# Shaping a minibinder for 3-hexulose-6-phosphate isomerase

The target is a bacterial enzyme, 3-hexulose-6-phosphate isomerase. Its binding site combines a helical face, a neighbouring loop and part of a strand.

Target sequence: MQTSEHLKTVMNELLQTTALIADDEAEQLVNGIISSKKVFVTGAGRSGLMGKSFAMRMMHMGIDAYVIGETVTSTFTQDDLLIIGSGSGETKSLIPIAQKAKELGGKVGVVTISPDSTLGKLADFIVKLPGAPKDQEQNSYQTVQPMASLFEQTLLLFYDALILRFMEKKELDTHTMYGKHANLE

Starting minibinder, 68 residues: QEEEYESFQDFFEALAEEEGLTEEEAAEVRAALMIFFGPDPDEEDFDTEEIREFFQRLVEALRAEREQ

A model of the two together, with the target as the first chain:
Amino acid sequence: MQTSEHLKTVMNELLQTTALIADDEAEQLVNGIISSKKVFVTGAGRSGLMGKSFAMRMMHMGIDAYVIGETVTSTFTQDDLLIIGSGSGETKSLIPIAQKAKELGGKVGVVTISPDSTLGKLADFIVKLPGAPKDQEQNSYQTVQPMASLFEQTLLLFYDALILRFMEKKELDTHTMYGKHANLE
Amino acid sequence: QEEEYESFQDFFEALAEEEGLTEEEAAEVRAALMIFFGPDPDEEDFDTEEIREFFQRLVEALRAEREQ
């Protein structure tokens, strides 16, 4: 099978994931981003890289966003949101980070295959993505890709879709404000 | 005397050496500390007990992940 045929297989798997994402979960996370003063993003491995890409887009949209581990950062407070991407929801190094954010009164968003996981149970906003964690077997979502590749790819595209939804909501808010000012003239 | 640290960076380096962290491990732990306790390595006013407690939680979690 040539590379382009493998790419087609990947795209077909991704297309199927769109039908399994709950819009109410995504909307709660977008609203969490809008209502927060700052947004911090983290994740392990490739999930962390997808979070880095997401933070960059958030910064482009004027959101005060930070990636844990970058040289330039800010202090997390009760007015802030921590977003974690974790396929298993059991990434041990991220658990104390999520716990500390909640201890400080902040909000935690988790994007995961496993909402009932340790990280999922810590979340104020949870989004389930389809996928197969590398350690799961029977009853896992079917993929021909290695490791958690389908989850990680879906995570990147889901983050991009959140950006599109954020832009739409901000445009509607701006339009409403301008309409109000015109009526008062 | 040696138990008094002039800066957050000096305190962190002492903790990292005490636990024998690799450079990669130290970078991960420091990153998490910075977002909860402030990003200034030259900070002179910090709660050593609170930082040490969270530092230990991070190290334990990191090692549990790698030993599995």
């Amino acid at each position: 099978m040539q590379t382009s045929e493998h790419l087609k297989t990947v795209m077909n798997e991704l297309l199927q994931t769109t039908a399994l994402i709950a819009d109410d979960e995504a909307e709660q996370l977008v609203n969490g981003i809008i209502s927060s003063k700052k947004v911090f993003v983290t994740g392990a491995g490739r999930s962390g890289l997808m979070g880095k890409s997401f933070a960059m887009r958030m910064m482009h949209m004027g959101i005060d966003a930070y990636v844990i581990g970058e040289t330039v950062t800010s202090t997390f407070t009760q007015d802030d949101l921590l977003i974690i991407g974790s396929g298993s929801g059991e990434t041990k190094s991220l658990i104390p980070i999520a716990q500390k954010a909640k201890e400080l009164g902040g909000k935690v968003g988790v994007v995961t295959i496993s909402p009932d996981s340790t990280l999922g149970k810590l979340a104020d906003f949870i989004v389930k993505l389809p996928g197969a964690p590398k350690d799961q077997e029977q009853n896992s979502y079917q993929t021909v890709q290695p490791m958690a590749s389908l989850f990680e790819q879906t995570l990147l595209l889901f983050y991009d879709a959140l950006i599109l939804r954020f832009m739409e909501k901000k445009e509607l808010d701006t339009h409403t404000m301008y309409g109000k000012h015109a009526n008062l003239e | 005397q040696e138990e008094e640290y002039e800066s957050f960076q000096d305190f962190f380096e002492a903790l990292a050496e005490e636990e024998g962290l690799t450079e990669e491990e130290a970078a991960e732990v420091r990153a998490a500390l910075m977002i909860f306790f402030g990003p200034d390595p030259d900070e002179e006013d910090f709660d050593t007990e609170e930082i040490r407690e969270f530092f230990q939680r991070l190290v334990e979690a990191l090692r549990a992940e790698r030993e599995q």

Initially, binder helix 2 meets target F40, I68, F76 and the I97–L104 stretch, while helix 3 runs along target K92–E103. Every structure and binding effect here is computed rather than measured. Each round modifies the baseline, the best design so far, and only mutations from an improved variant carry forward.

## The helical face and neighbouring loop

Round 1. Does F36H make the binder bind better?

Prediction: No, it binds far worse. Binder F36 nestles among target F76, I97, K100, A101 and L104, whereas the variant cannot be placed reliably. Histidine is probably too polar for this largely hydrophobic pocket.

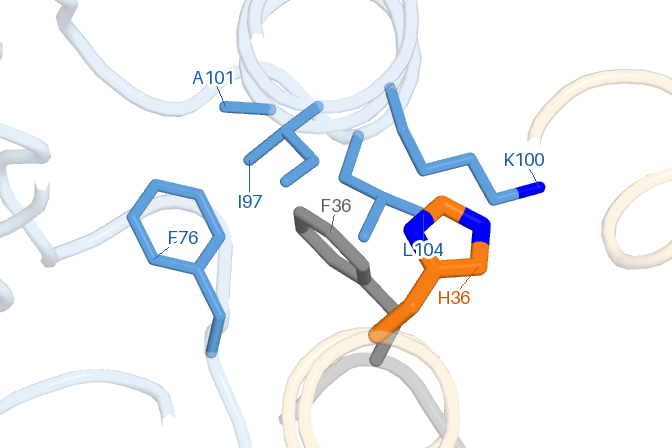
F36H overlaid on the baseline pose, with the old side chain gray, the new one orange, and target F76, I97, K100, A101 and L104 blue. Dashes in these pictures mark polar contacts in a single prediction; the discussion ignores those that don't recur across predictions.

Round 2. Is the I35Y, G38Q, L58Y, E65W variant expected to keep, gain or lose binding?

Prediction: Likely to lose a great deal. In the baseline, binder I35 contacts target F40 and I68, G38 grazes T75, L58 meets P96, and E65 hydrogen-bonds to S93. Every replacement is larger, so crowding may explain why no convincing complex emerges.

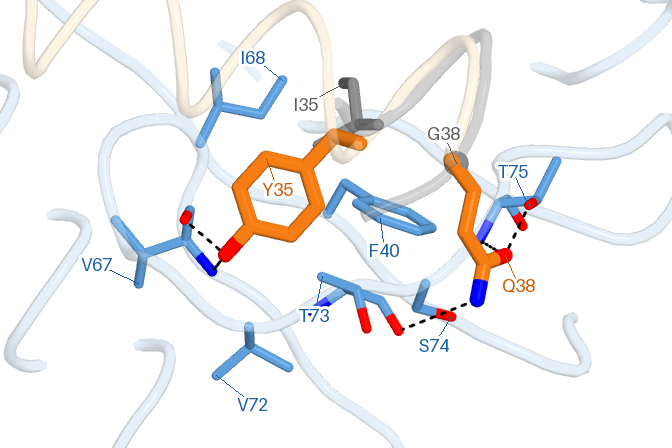
I35Y and G38Q near target F40, I68, T73 and T75.

Round 3. Should I worry that I35M, F36Q, F54D and L58I might wreck binding?

Prediction: Yes, binding should worsen sharply. The variant's placement is uncertain. Polar groups replace the binder's rings in the pocket and against target P96 and K100, a plausible cost, though no mutation is isolated.

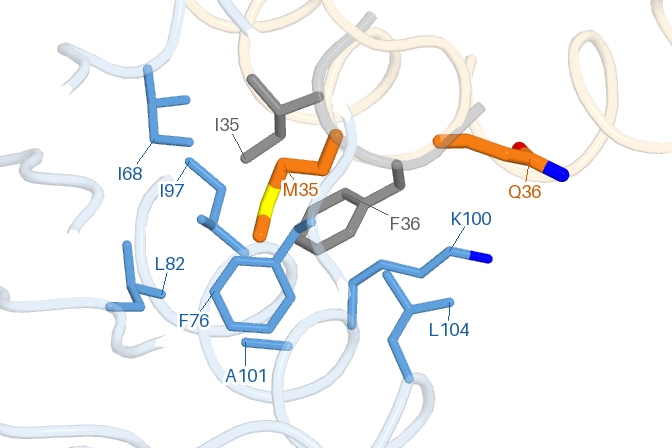
I35M and F36Q among target I68, F76, I97 and L104.

Round 4. Do Q9E, P39M, F54L and E67W improve binding?

Prediction: No, binding falls steeply. Binder Q9 and E67 have no lasting target contact, and P39 only brushes target T73 and T75. That makes losing the F54 ring from target P96 and K100 a suspect, but there is no dependable variant structure to check.

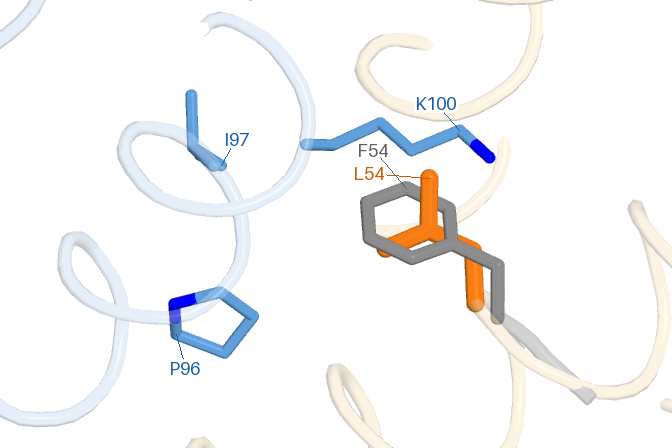
F54L beside target P96, I97 and K100.

Round 5. Would I35T, Q56M, A61G and E65D together keep, gain or lose binding?

Prediction: Likely to gain, and all four enter the baseline. Like isoleucine, binder T35 contacts target F40 and I68 and forms a backbone hydrogen bond with F76, but it adds a hydrogen bond to T73. The shorter D65 retains the bonds to target S93 and adds one to the K92 backbone, at a helix start where carboxylates generally fit well. Binder G61 gives up alanine's contact with target P96, and position 56 stays uninvolved.

Elsewhere, binder A31 gains target G69 and E70, and F36 reaches I68, while the binder–target pairs A32–I97, R57–E103 and L58–P96 separate. The new hydrogen bonds may contribute, but the credit cannot be divided.

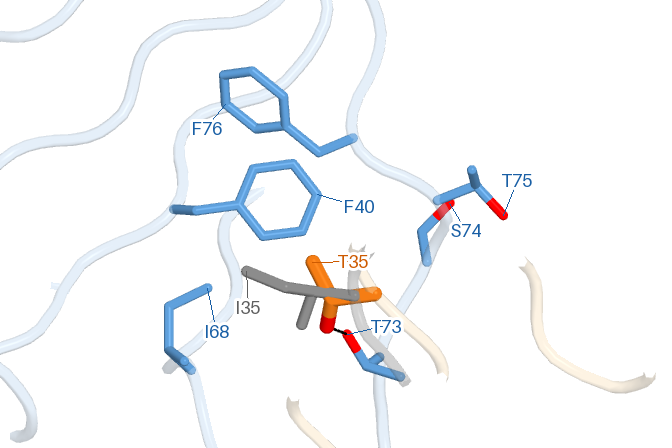
I35T with target F40, I68, T73 and F76.

## The pocket and its surroundings

Round 6. Is F37N cause for concern?

Prediction: Yes, binding is expected to worsen. Binder F37 rests against target K100, which asparagine scarcely reaches. The ring probably covers the lysine's hydrocarbon stem. Binder T35 also loses its bond to target T73, and new helix 3 contacts apparently fail to compensate.

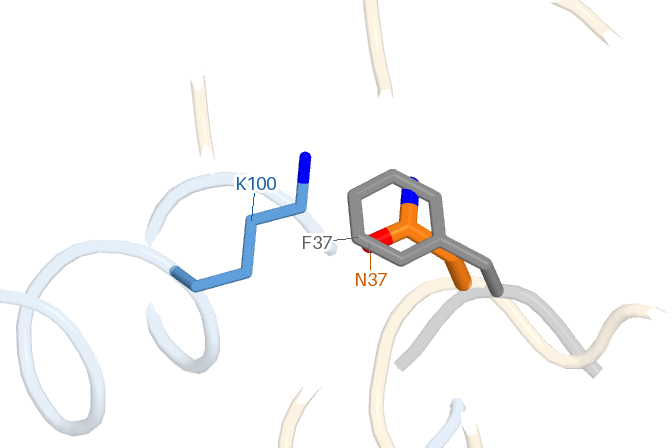
F37N beside target K100.

Round 7. Does F36M strengthen binding?

Prediction: No, binding stays about the same, and the baseline keeps F36. Methionine retains target F76, I97, K100 and A101 while losing I68 and L104. Compared with histidine, this suggests that hydrophobicity matters more here than an aromatic ring.

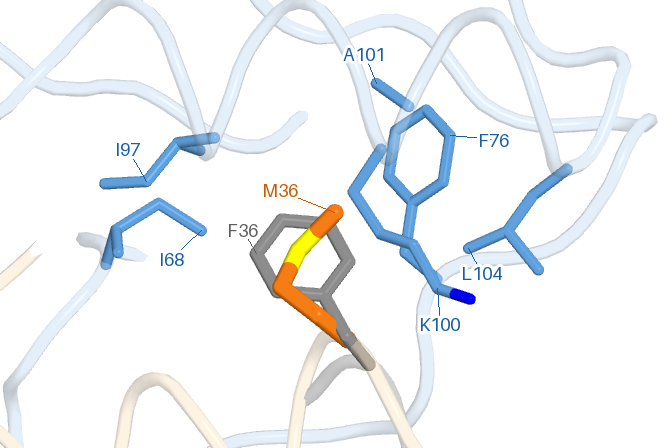
F36M among target I68, F76, I97, K100, A101 and L104.

Round 8. Should we expect A31R, L58A, L62F and A64L to keep, gain or lose binding?

Prediction: A large loss is likely. Binder R31 keeps target G69 but loses E70. A58 gives up leucine's packing against target S93 and I97, F62 only skims S93, and L64 still meets K92. A looser fit along helix 3 may be part of the cause.

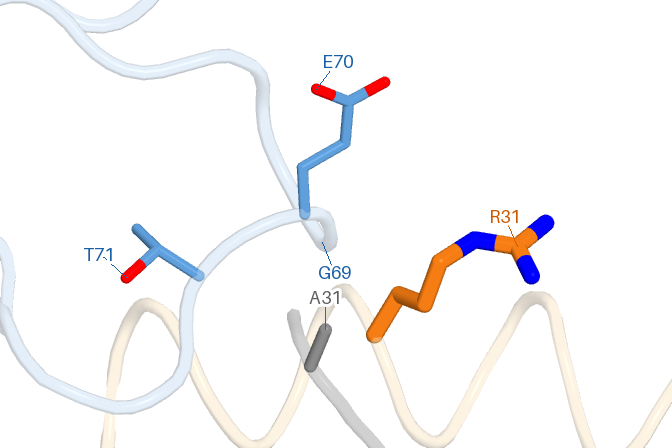
A31R beside target G69, E70 and T71.

Round 9. Should I be uneasy about F36H, L58P, G61Y and A64F?

Prediction: Yes, binding should be far weaker. No trustworthy bound arrangement appears. F36H is already damaging alone in the models. Proline may also distort helix 3 where binder L58 meets target S93 and I97, while the new rings could crowd target K92.

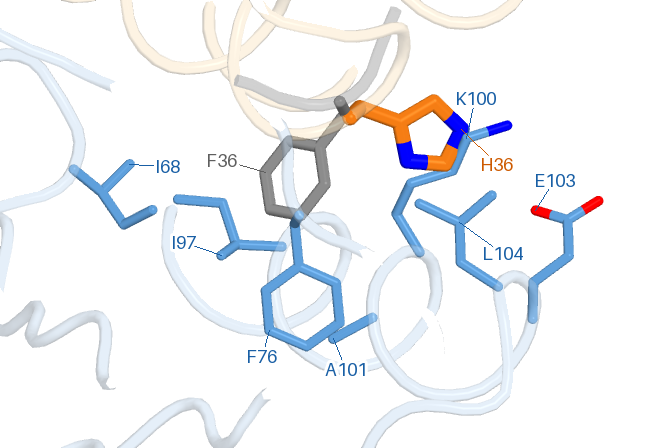
F36H overlaid on the baseline pose, near target F76, I97, K100 and L104.

Round 10. Does F37V give a tighter binder?

Prediction: No, it binds worse. Valine loses the ring's contact with target K100, and the bond from binder T35 to target T73 disappears again. Hydrophobicity alone seems insufficient, so this position probably needs reach too.

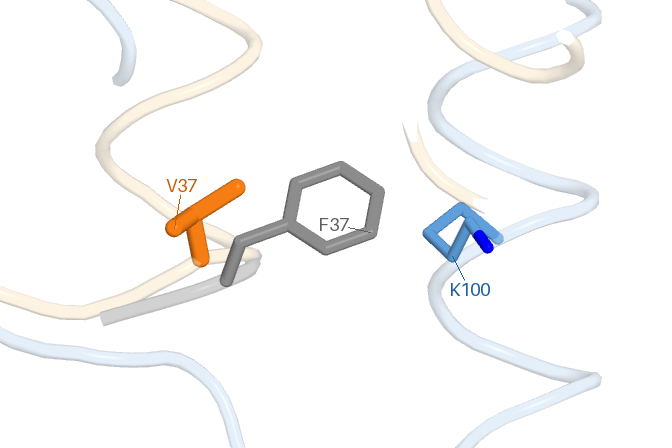
F37V beside target K100.

Round 11. Will F37Y, F54M, R57E and Q68F keep, gain or lose binding?

Prediction: Likely to lose binding. Binder Y37 preserves the contact with target K100, and position 68 remains disengaged. M54, however, loses target P96 and I97, and E57 loses arginine's hydrogen bond to Q99. Either loss could contribute, as could placing a negative charge near target E103.

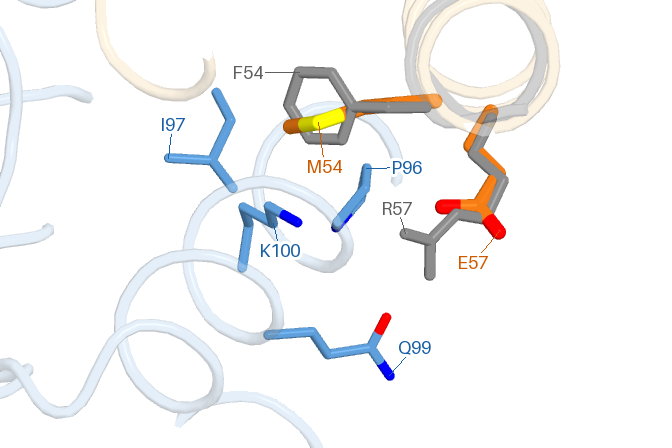
F54M and R57E with target P96, I97, Q99 and K100.

## The helix tip and the loop side

Round 12. Might E28I, F36Y, L58Y and D65E harm binding?

Prediction: Yes, binding is expected to weaken. Binder Y36 gains a hydrogen bond to the target I97 backbone but loses I68. I28 and Y58 keep their predecessors' partners, and E65 still bonds to target K92 and S93, although binder A64 leaves K92. Burying a hydroxyl may be costly, but the contacts give no clear explanation.

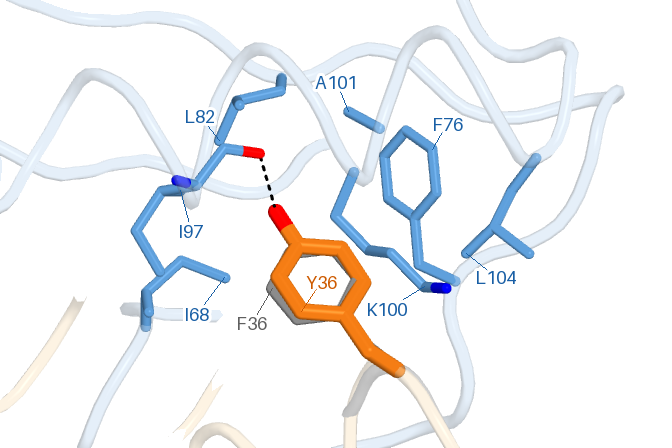
F36Y among target I68, F76, I97 and L104.

Round 13. Does D65L help binding?

Prediction: No, binding goes down. Leucine contacts target A44 instead of hydrogen-bonding to K92 and S93, and binder L62 also loses S93. This helix tip appears to prefer a hydrogen-bond acceptor.

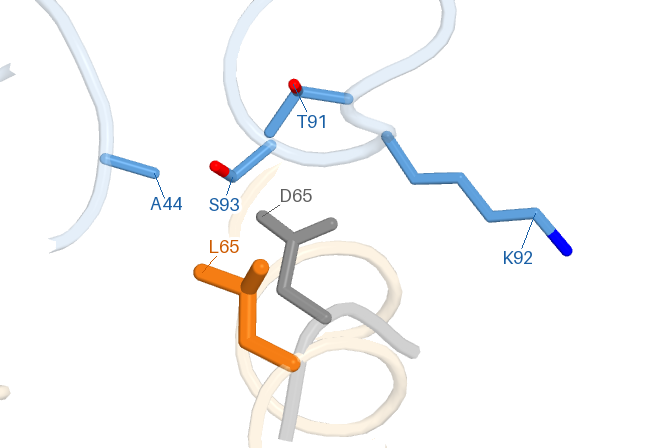
D65L with target A44, T91, K92 and S93.

Round 14. Is binding kept, gained or lost with T35W, E50Y, F54W and R57N?

Prediction: Likely lost, by a wide margin. Binder W35 reaches target T42, V67 and V72 but sacrifices the T73 hydrogen bond. Y50 trades a salt bridge with target K100 for hydrogen bonds to K100 and E103. W54 bonds to the target P96 backbone but loses I97, and N57 loses Q99. The added contacts apparently cannot offset the lost ones or the extra bulk.

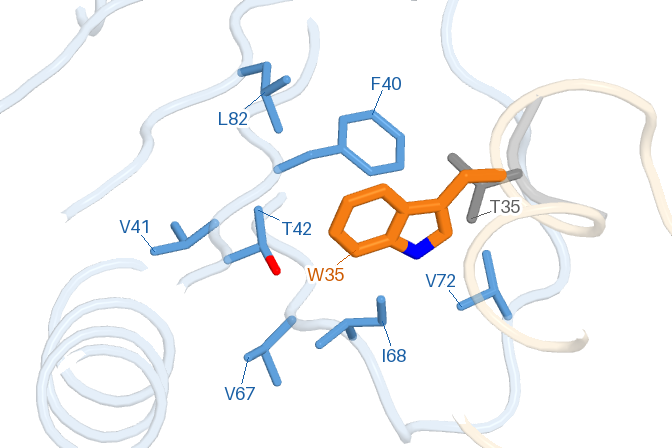
T35W among target F40, T42, V67, I68 and V72.

Round 15. Should I worry that P39L might wreck binding?

Prediction: No, it should enhance it, and L39 joins the baseline. In the binder loop, P39 grazes target T75, while leucine has no persistent partner. Binder L58 gains target P96, and F54 loses I97. Direct contacts do not explain the gain, though removing proline might let the helices settle differently.

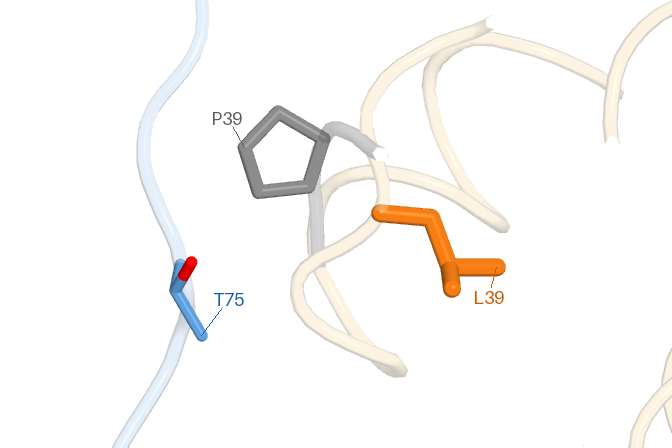
P39L near target T75.

Round 16. Do A31S, F54S, L62I and A64K make binding stronger?

Prediction: No, it weakens. Binder S31 adds a hydrogen bond to the target E70 backbone, and K64 still meets K92. But S54 loses target P96 and hardly reaches K100, while I62 draws back from S93. Reduced packing plausibly outweighs the new bond.

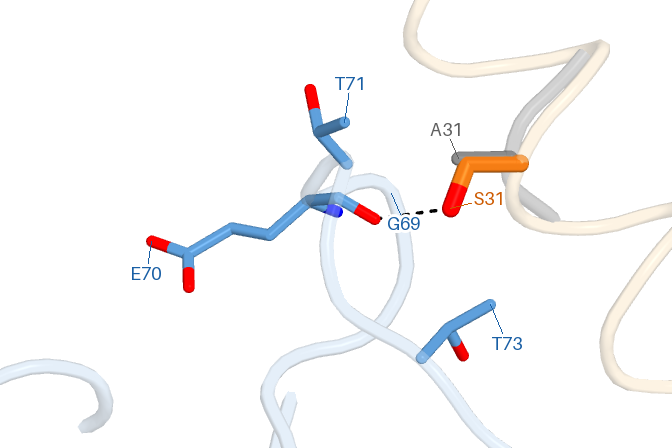
A31S beside target G69, E70, T71 and T73.

## The whole interface

The best design carries I35T, P39L, Q56M, A61G and E65D, and is predicted to bind far better than the start.

Final sequence: QEEEYESFQDFFEALAEEEGLTEEEAAEVRAALMTFFGLDPDEEDFDTEEIREFFMRLVEGLRADREQ

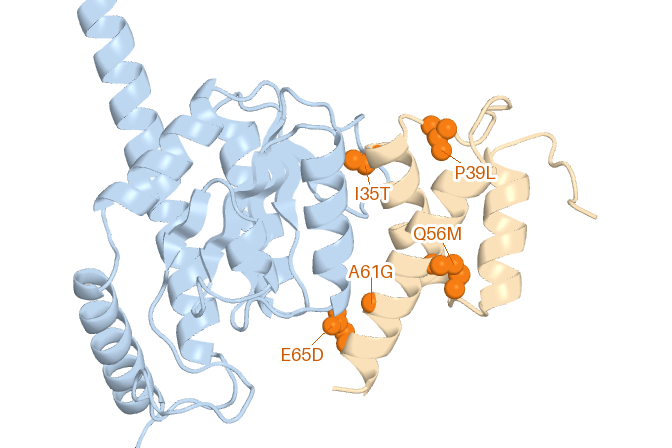
The final complex, with the target pale blue, the binder pale orange, and side chains that differ from the start as orange spheres.

On binder helix 2, the predictions favor a hydrophobic pocket residue at 36, either phenylalanine or methionine, and phenylalanine at 37 against target K100. In the following loop, they prefer leucine to proline at 39. They also favor small hydrogen-bonding residues, T35 toward target T73 and D65 toward K92 and S93, although that gain comes from a group of mutations.

Along helix 3, the favored design keeps E50 paired with target K100, R57 with Q99 and E103, and hydrophobic F54 and L58 against P96, though none is tested alone. The models advise against a polar residue at 36, a short side chain at 37, leucine at 65, and several bulky additions at once.